Target, a bacterial DUF2703 domain-containing protein: MNVKILVLYNNSCPSFEEAMVRIKEVIQENNFSTELTTKLLTSDEEAEKWKFIGSPTILINDKDIDPVDSNVFRLDNCRVYIKEDGNISPIPSKAIIKNALLNN

Starting design, a 76-residue minibinder: DDDGFEIVLDTTRADGSRNLSRIPAKFFSQQFLRSVLEYLERKYGKVVKISDSTFEFYNANGRLVATLIVRREPAQ

Here is the predicted structure of the unmutated complex.
Amino acid sequence: MNVKILVLYNNSCPSFEEAMVRIKEVIQENNFSTELTTKLLTSDEEAEKWKFIGSPTILINDKDIDPVDSNVFRLDNCRVYIKEDGNISPIPSKAIIKNALLNN
Amino acid sequence: DDDGFEIVLDTTRADGSRNLSRIPAKFFSQQFLRSVLEYLERKYGKVVKISDSTFEFYNANGRLVATLIVRREPAQ
């Protein structure tokens, strides 16, 4: 079954390009069958509509790959991920991406 | 001359060990800094702004558990 991946992003957080490279690497390395799309958000209204908590937000079959209990839906916000070694990053680790794809 | 700021995060784990995380300048923006501060406040505790470049995080017991420093990335 094709897994839908949607990447929501903004223009103010500079991690989008590197995140896309990493997502594509995980797909290729594990032979996932996916439909990968992106959407640039341009307003706080869109951020509210999409429940966007920061760039990039990665949805796999409409579910966030790393859910966070946040109700702050603001366009001008960046995602923070924690890697397995405890370090923070604006880009999710390959393990986070792979596990989210495996659980769909 | 304001280009090239990195974020350095020094945390103390529950076992007393230290963790040093560095976020390179290519990811820096005021929006990213705000997002990191908000995240760390939820995770570690109350943020105290020491200066425009230094933030401390105190847990419920009043203990310093994380320090965030914004500094110029060295040119190389």

The target site combines hydrophobic residues (Cys78, Val80, Ile82, Ile88, Pro90, Ile91) with polar ones, including Glu18, Arg74, Asp76, Asn77 and Asn87. The binder meets it with two strands, a loop and its first helix. All structures and binding effects described here are computed predictions, not measurements.

## Trial 1: L9F and F27R

Binder Leu9 rests against target Ile88, and the loop residue Phe27 against target Ser15, Glu18, Pro90 and Ile91. Substituting both is expected to reduce affinity sharply. No reliable pose emerges, though arginine plausibly suits this partly hydrophobic patch poorly.

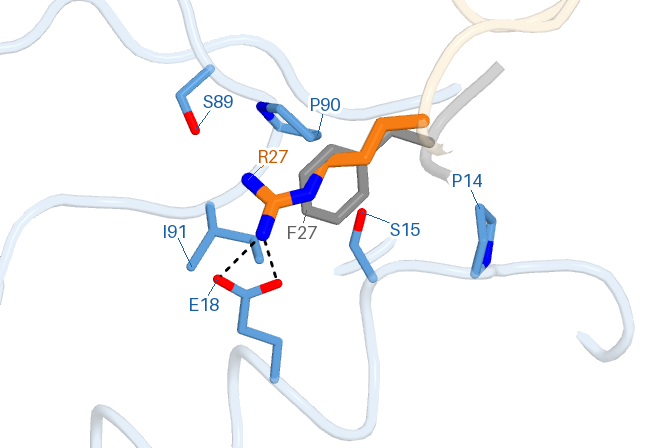
F27R near target Glu18, Pro90 and Ile91, with the old side chain gray, the new orange and target residues blue. Dashes in these pictures mark polar contacts in a single prediction; the discussion ignores those that don't recur across predictions.

## Trial 2: R34E and S53T

Arg34, on the binder's helix, hydrogen-bonds to the target's Asp76 backbone but lies against the similarly charged Arg74; binder loop residue Ser53 has no stable contact. The modelled interaction gets stronger, and this becomes the running best. Neither new residue engages the target steadily, but binder Asn19 and Leu20 gain hydrogen bonds to target Asp85 and Asn87, respectively. Relieved repulsion may contribute, although neither substitution is tested alone.

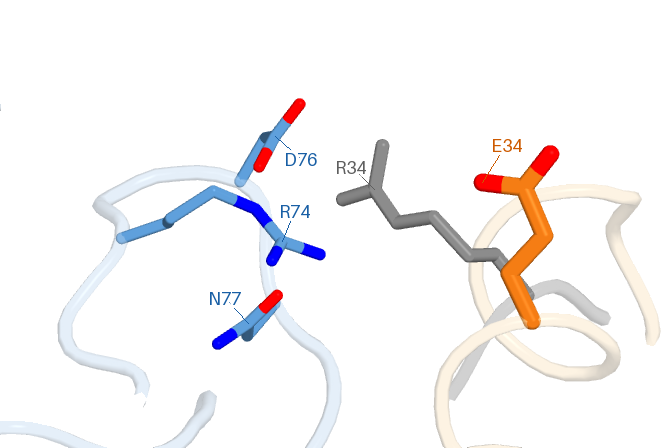
R34E beside target Arg74, Asp76 and Asn77.

## Trial 3: S21Q and F32M

Ser21, on the binder's second strand, hydrogen-bonds to the target's Ile88 backbone, while helical Phe32 covers target Cys78 and Pro90. Predicted affinity falls steeply. The variant cannot be placed with confidence, so any need for a compact serine or a flat ring remains an inference.

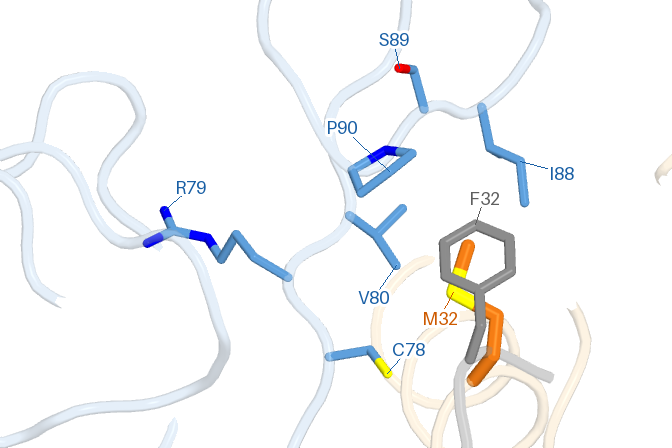
F32M among target Cys78, Val80 and Pro90.

## Trial 4: Q31P, S35N and T67V

In the binder's helix, Gln31 touches target Asp76 and Cys78, and Ser35 hydrogen-bonds to that cysteine's backbone; Thr67, on the fifth strand, has no steady partner. The modelled interaction gets much weaker. No dependable pose results. Proline, which lacks a backbone hydrogen-bond donor, may disturb the helix.

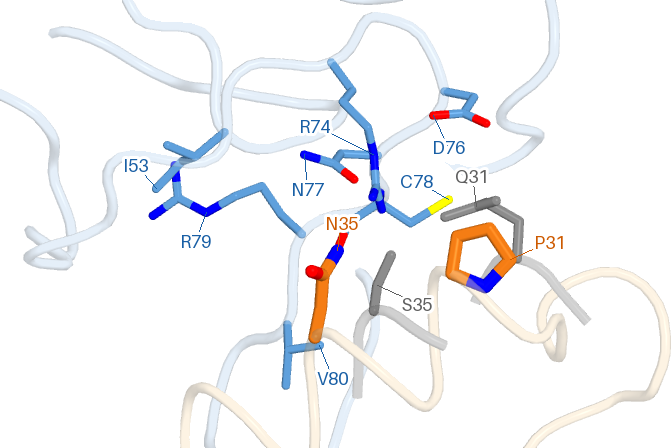
S35N and Q31P near target Asp76, Asn77 and Cys78.

## Trial 5: L20K and I23D

On the binder's second strand, Leu20 bonds through its backbone to target Asn87, and Ile23 leans on target Pro90. These substitutions are expected to reduce affinity greatly. The binding geometry is uncertain, but burying a carboxylate against proline would probably be costly.

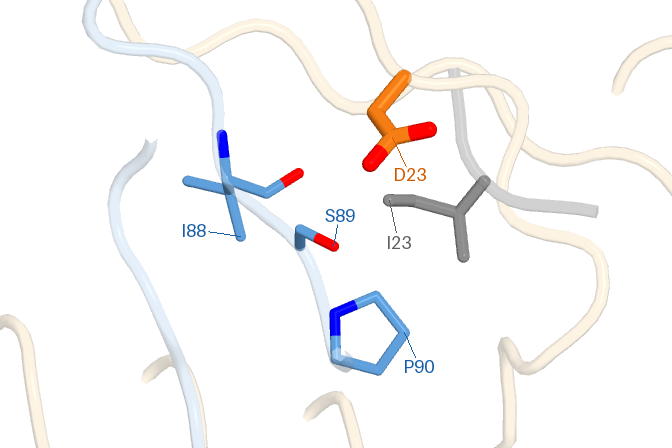
I23D, overlaid on the earlier design's pose, near target Ile88, Ser89 and Pro90.

## Trial 6: L20N and S21Y

Binder Leu20 and Ser21 hydrogen-bond to target Asn87 and Ile88, respectively. With both replaced, the modelled interaction is far weaker. No trustworthy pose is found; as with glutamine earlier, a larger residue at position 21 may crowd the target strand.

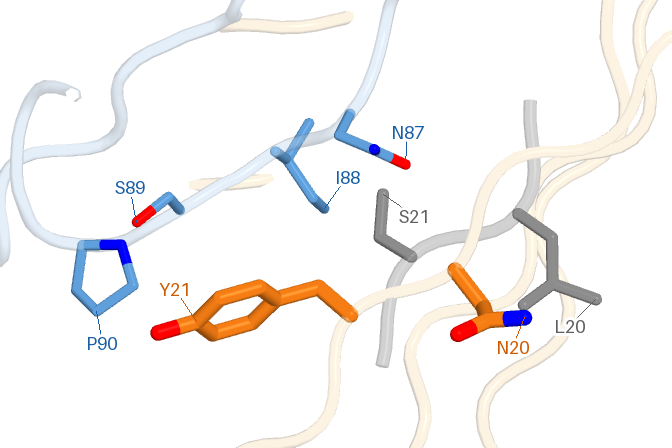
S21Y and L20N alongside target Asn87 and Ile88.

## Trial 7: N19Y and S35R

Binder Asn19, on the second strand, contacts target Asp85 and Gly86, while Ser35 bonds to the target's Cys78 backbone. The pair is expected to reduce affinity. Tyr19 hydrogen-bonds along target residues 85 to 87, but Arg35 trades the Cys78 bond for one to target Asn77 and approaches target Arg74. That trade and the charge repulsion may outweigh the tyrosine's added contacts.

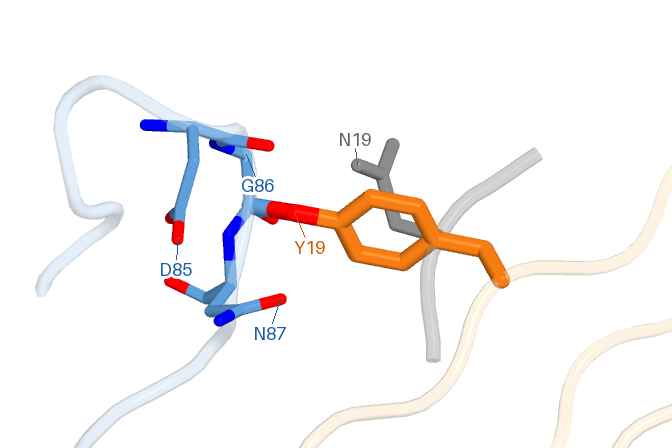
N19Y beside target Asp85, Gly86 and Asn87.

## Trial 8: T11I and D52A

Neither Thr11, on the binder's first strand, nor Asp52, in a binder loop, touches the target consistently. The modelled interaction gets much stronger, and both substitutions join the running best. Ile11 only grazes target Ile88 and Ala52 has no steady contact, while binder Leu9, Ser21 and Phe32 gain packing on target Ile88, Asn87 and Val80, respectively. Isoleucine may help seat the hydrophobic face, but the contacts do not explain so large a gain.

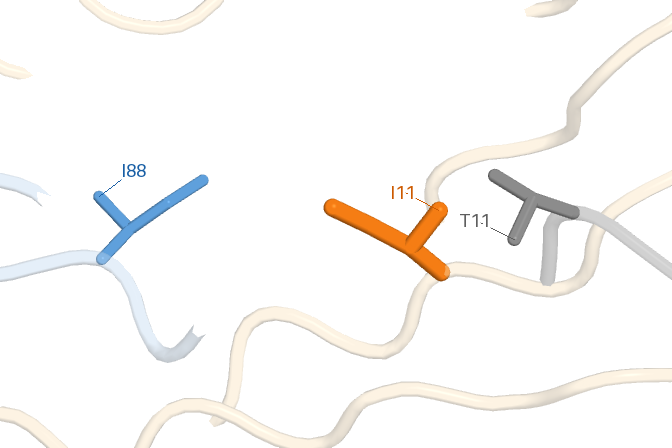
T11I near target Ile88, with the earlier binder overlaid on the new pose.

## Trial 9: D2N, E34R and T53S

Binder Asp2, Glu34 and Thr53 all lack stable target contacts. These substitutions, which neutralize a loop charge and reverse trial 2, are expected to enhance affinity, giving a new running best. Arg34 hydrogen-bonds to target Asn77 and the Asp76 backbone despite nearby Arg74, and binder Gln31 gains a bond to Asp76. Asn2 and Ser53 stay unengaged. Since both directions at position 34 accompany predicted gains, its preference may depend on context, or D2N may contribute indirectly.

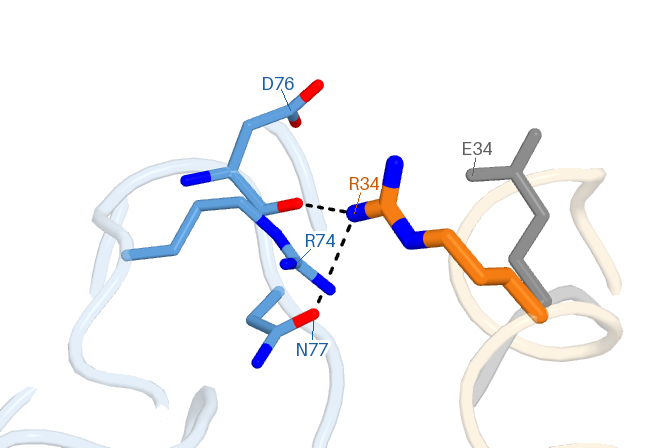
E34R beside target Arg74, Asp76 and Asn77.

## Trial 10: L9V, F27P and E38Q

Binder Leu9 touches target Ile88, Phe27 spans the target patch around Pro14 and Pro90, and helical Glu38 forms a salt bridge with target Arg74. A large loss of affinity is predicted. Val9 and Pro27 scarcely reach the target, and the salt bridge disappears. The smaller side chains probably leave hydrophobic surface uncovered.

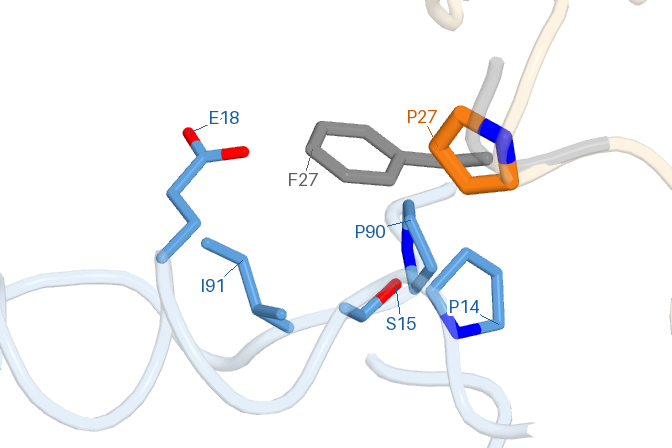
F27P near target Pro14, Ser15 and Pro90.

## Trial 11: S29W and R34Y

Binder loop residue Ser29 brushes target Cys78, while Arg34 bonds to target Asp76 and Asn77. The modelled interaction gets weaker. Trp29 settles against target Ser12 and Pro14, but Tyr34 holds no steady contact and binder Phe27 leaves target Pro90. The new packing apparently fails to cover these losses.

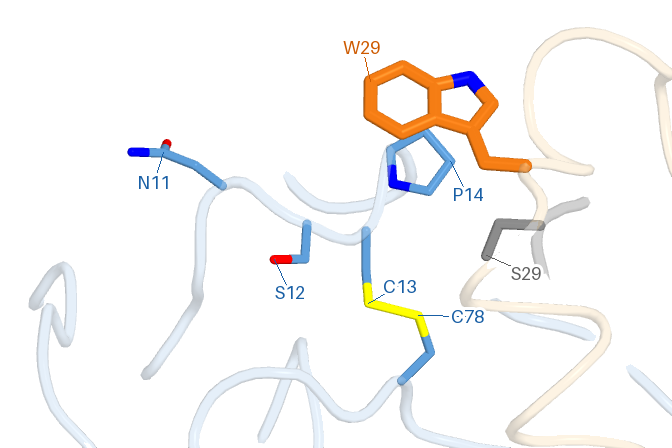
S29W near target Ser12, Pro14 and Cys78.

## Trial 12: L20T and E38Q

Binder Leu20 bonds to target Asn87, and Glu38 pairs with target Arg74. Predicted affinity is essentially unchanged, and the running best stays. Thr20 keeps the bond, which uses its backbone, whereas Gln38 loses the salt bridge. That bridge thus seems dispensable, pointing to L9V or F27P as the likelier cause in trial 10.

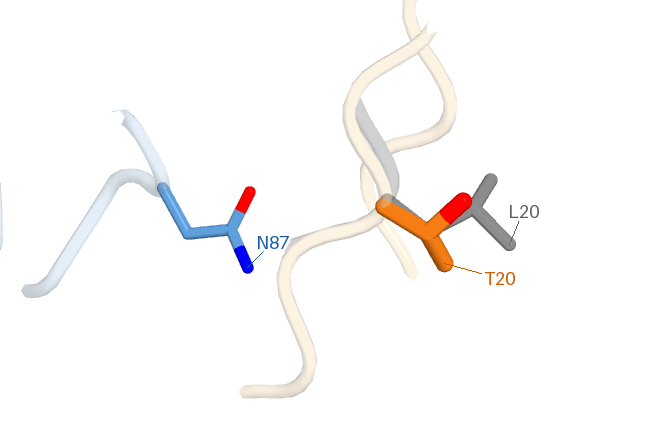
L20T beside target Asn87.

## Trial 13: Q31P, S35Q and T67V

Binder Gln31 and Ser35 hydrogen-bond to target Asp76 and Cys78, respectively; binder Thr67 has no stable contact. Together the substitutions are expected to reduce affinity. Pro31 rests on Cys78, and Gln35 bonds to target Asn77 instead. Losing both original hydrogen bonds may loosen the helix, whose Tyr39 also leaves target Val80.

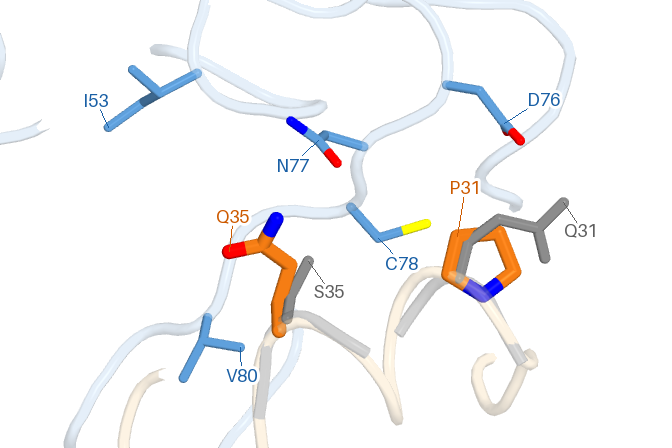
S35Q and Q31P near target Asp76, Asn77 and Cys78.

## Trial 14: F32T and R34Y

Binder Phe32 nestles among target Cys78, Val80, Ile88, Ser89 and Pro90, while Arg34 bonds to target Asp76 and Asn77. The result is a weaker modelled interaction. Thr32 only skims its pocket, Tyr34 disengages, and binder Phe27 loses some packing, suggesting that the ring at position 32 also supports the neighbouring loop.

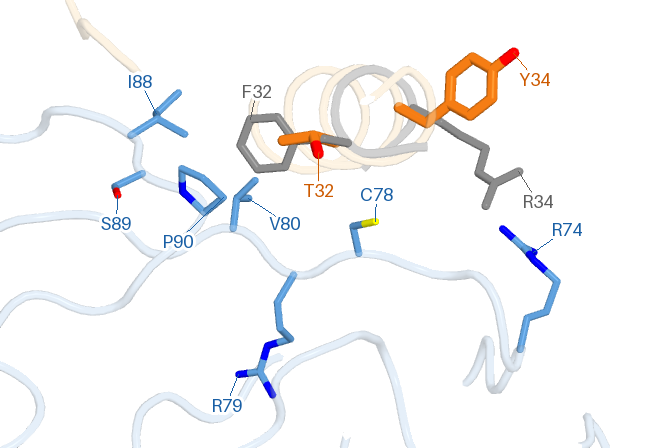
F32T and R34Y near target Arg74, Cys78, Val80 and Pro90.

## Trial 15: N19T and F32R

Binder Asn19 hydrogen-bonds to target Asp85 and Asn87, and Phe32 fills the pocket beside target Val80. Affinity is expected to fall. Thr19 loses both bonds. Arg32 still touches target Cys78 and Pro90 and bonds to the target's Arg79 backbone, but misses Val80 and Ile88. Either loss could be responsible.

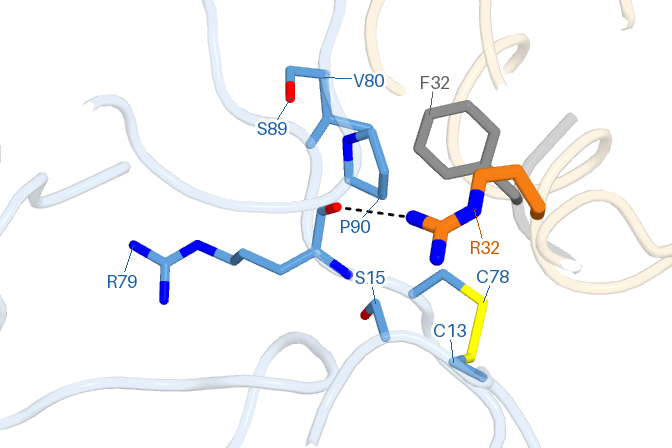
F32R among target Cys78, Arg79 and Pro90.

## Trial 16: L20T and F32E

Binder Leu20 makes its backbone bond to target Asn87, and Phe32 reaches from target Cys78 to Ile88. The modelled interaction weakens. Thr20 preserves the bond, while Glu32 retains only target Cys78 and Pro90. Because L20T appears tolerated in trial 12, the likely cause is exchanging a ring for a charge in a hydrophobic pocket.

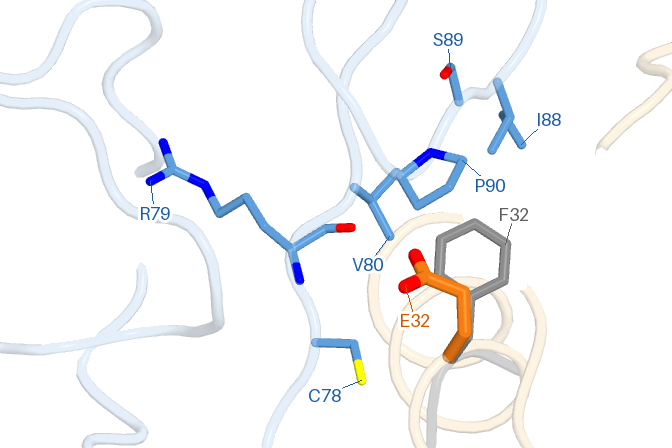
F32E among target Cys78, Val80, Ile88 and Pro90.

## Trial 17: F32A, R34Y and Y39F

Along the binder's helix, Phe32 occupies its pocket, Arg34 bonds to target Asp76 and Asn77, and Tyr39 lies across target Val80, Ile82 and Ile88. This combination is expected to reduce affinity severely. Ala32 just reaches target Cys78, Tyr34 has no steady partner, and Phe39 keeps only Ile82. The losses along the helix probably add up.

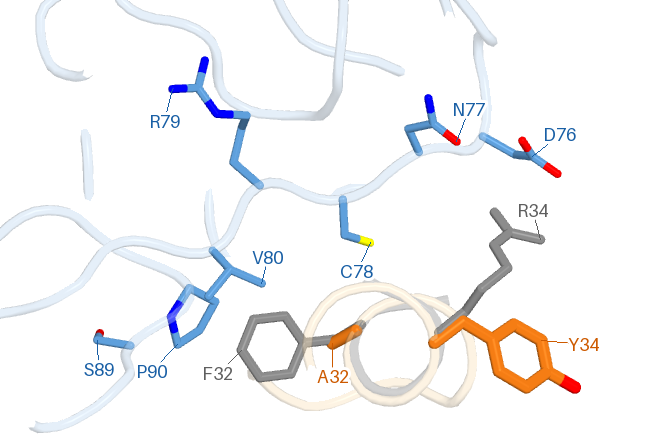
F32A and R34Y near target Asp76, Asn77, Cys78 and Pro90.

## The resulting design

The best design overall comes from trial 9: DNDGFEIVLDITRADGSRNLSRIPAKFFSQQFLRSVLEYLERKYGKVVKISASTFEFYNANGRLVATLIVRREPAQ

It differs from the start by D2N, T11I and D52A, and is expected to bind much more strongly, with a confidently modelled interface.

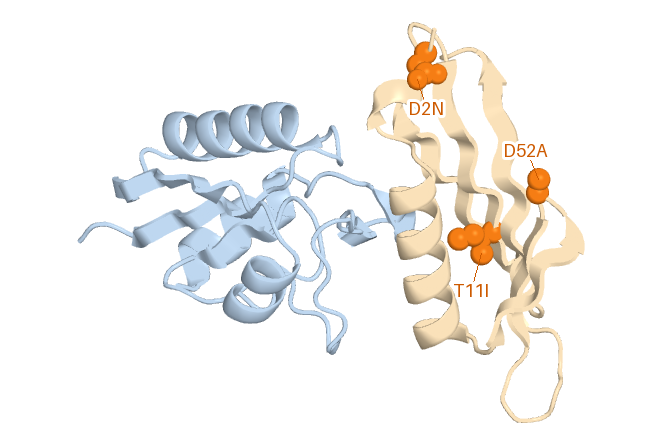
The whole final complex, with the target pale blue, the binder pale orange and side chains differing from the start as orange spheres.

The predictions favor a binder with aromatic side chains over the target's hydrophobic surface: Phe27 against target Pro14, Pro90 and Ile91, Phe32 among target Cys78, Val80 and Pro90, and Tyr39 across target Val80, Ile82 and Ile88. Aliphatic binder residues Leu9, Ile23 and Val36 complete this face, with Ile11 at its edge.

Around it, they favor compact hydrogen-bonding residues, the binder's Asn19, Ser21 and Ser35, directed at the target backbone, with Gln31 and Arg34 engaging the target loop at Asp76 and Asn77. Binder positions 20 and 38 appear more tolerant. Although the substitutions come in groups, which blurs individual effects, the predictions argue against shrinking or charging the aromatic positions, enlarging the two serines, or placing aspartate at 23 or proline at 31.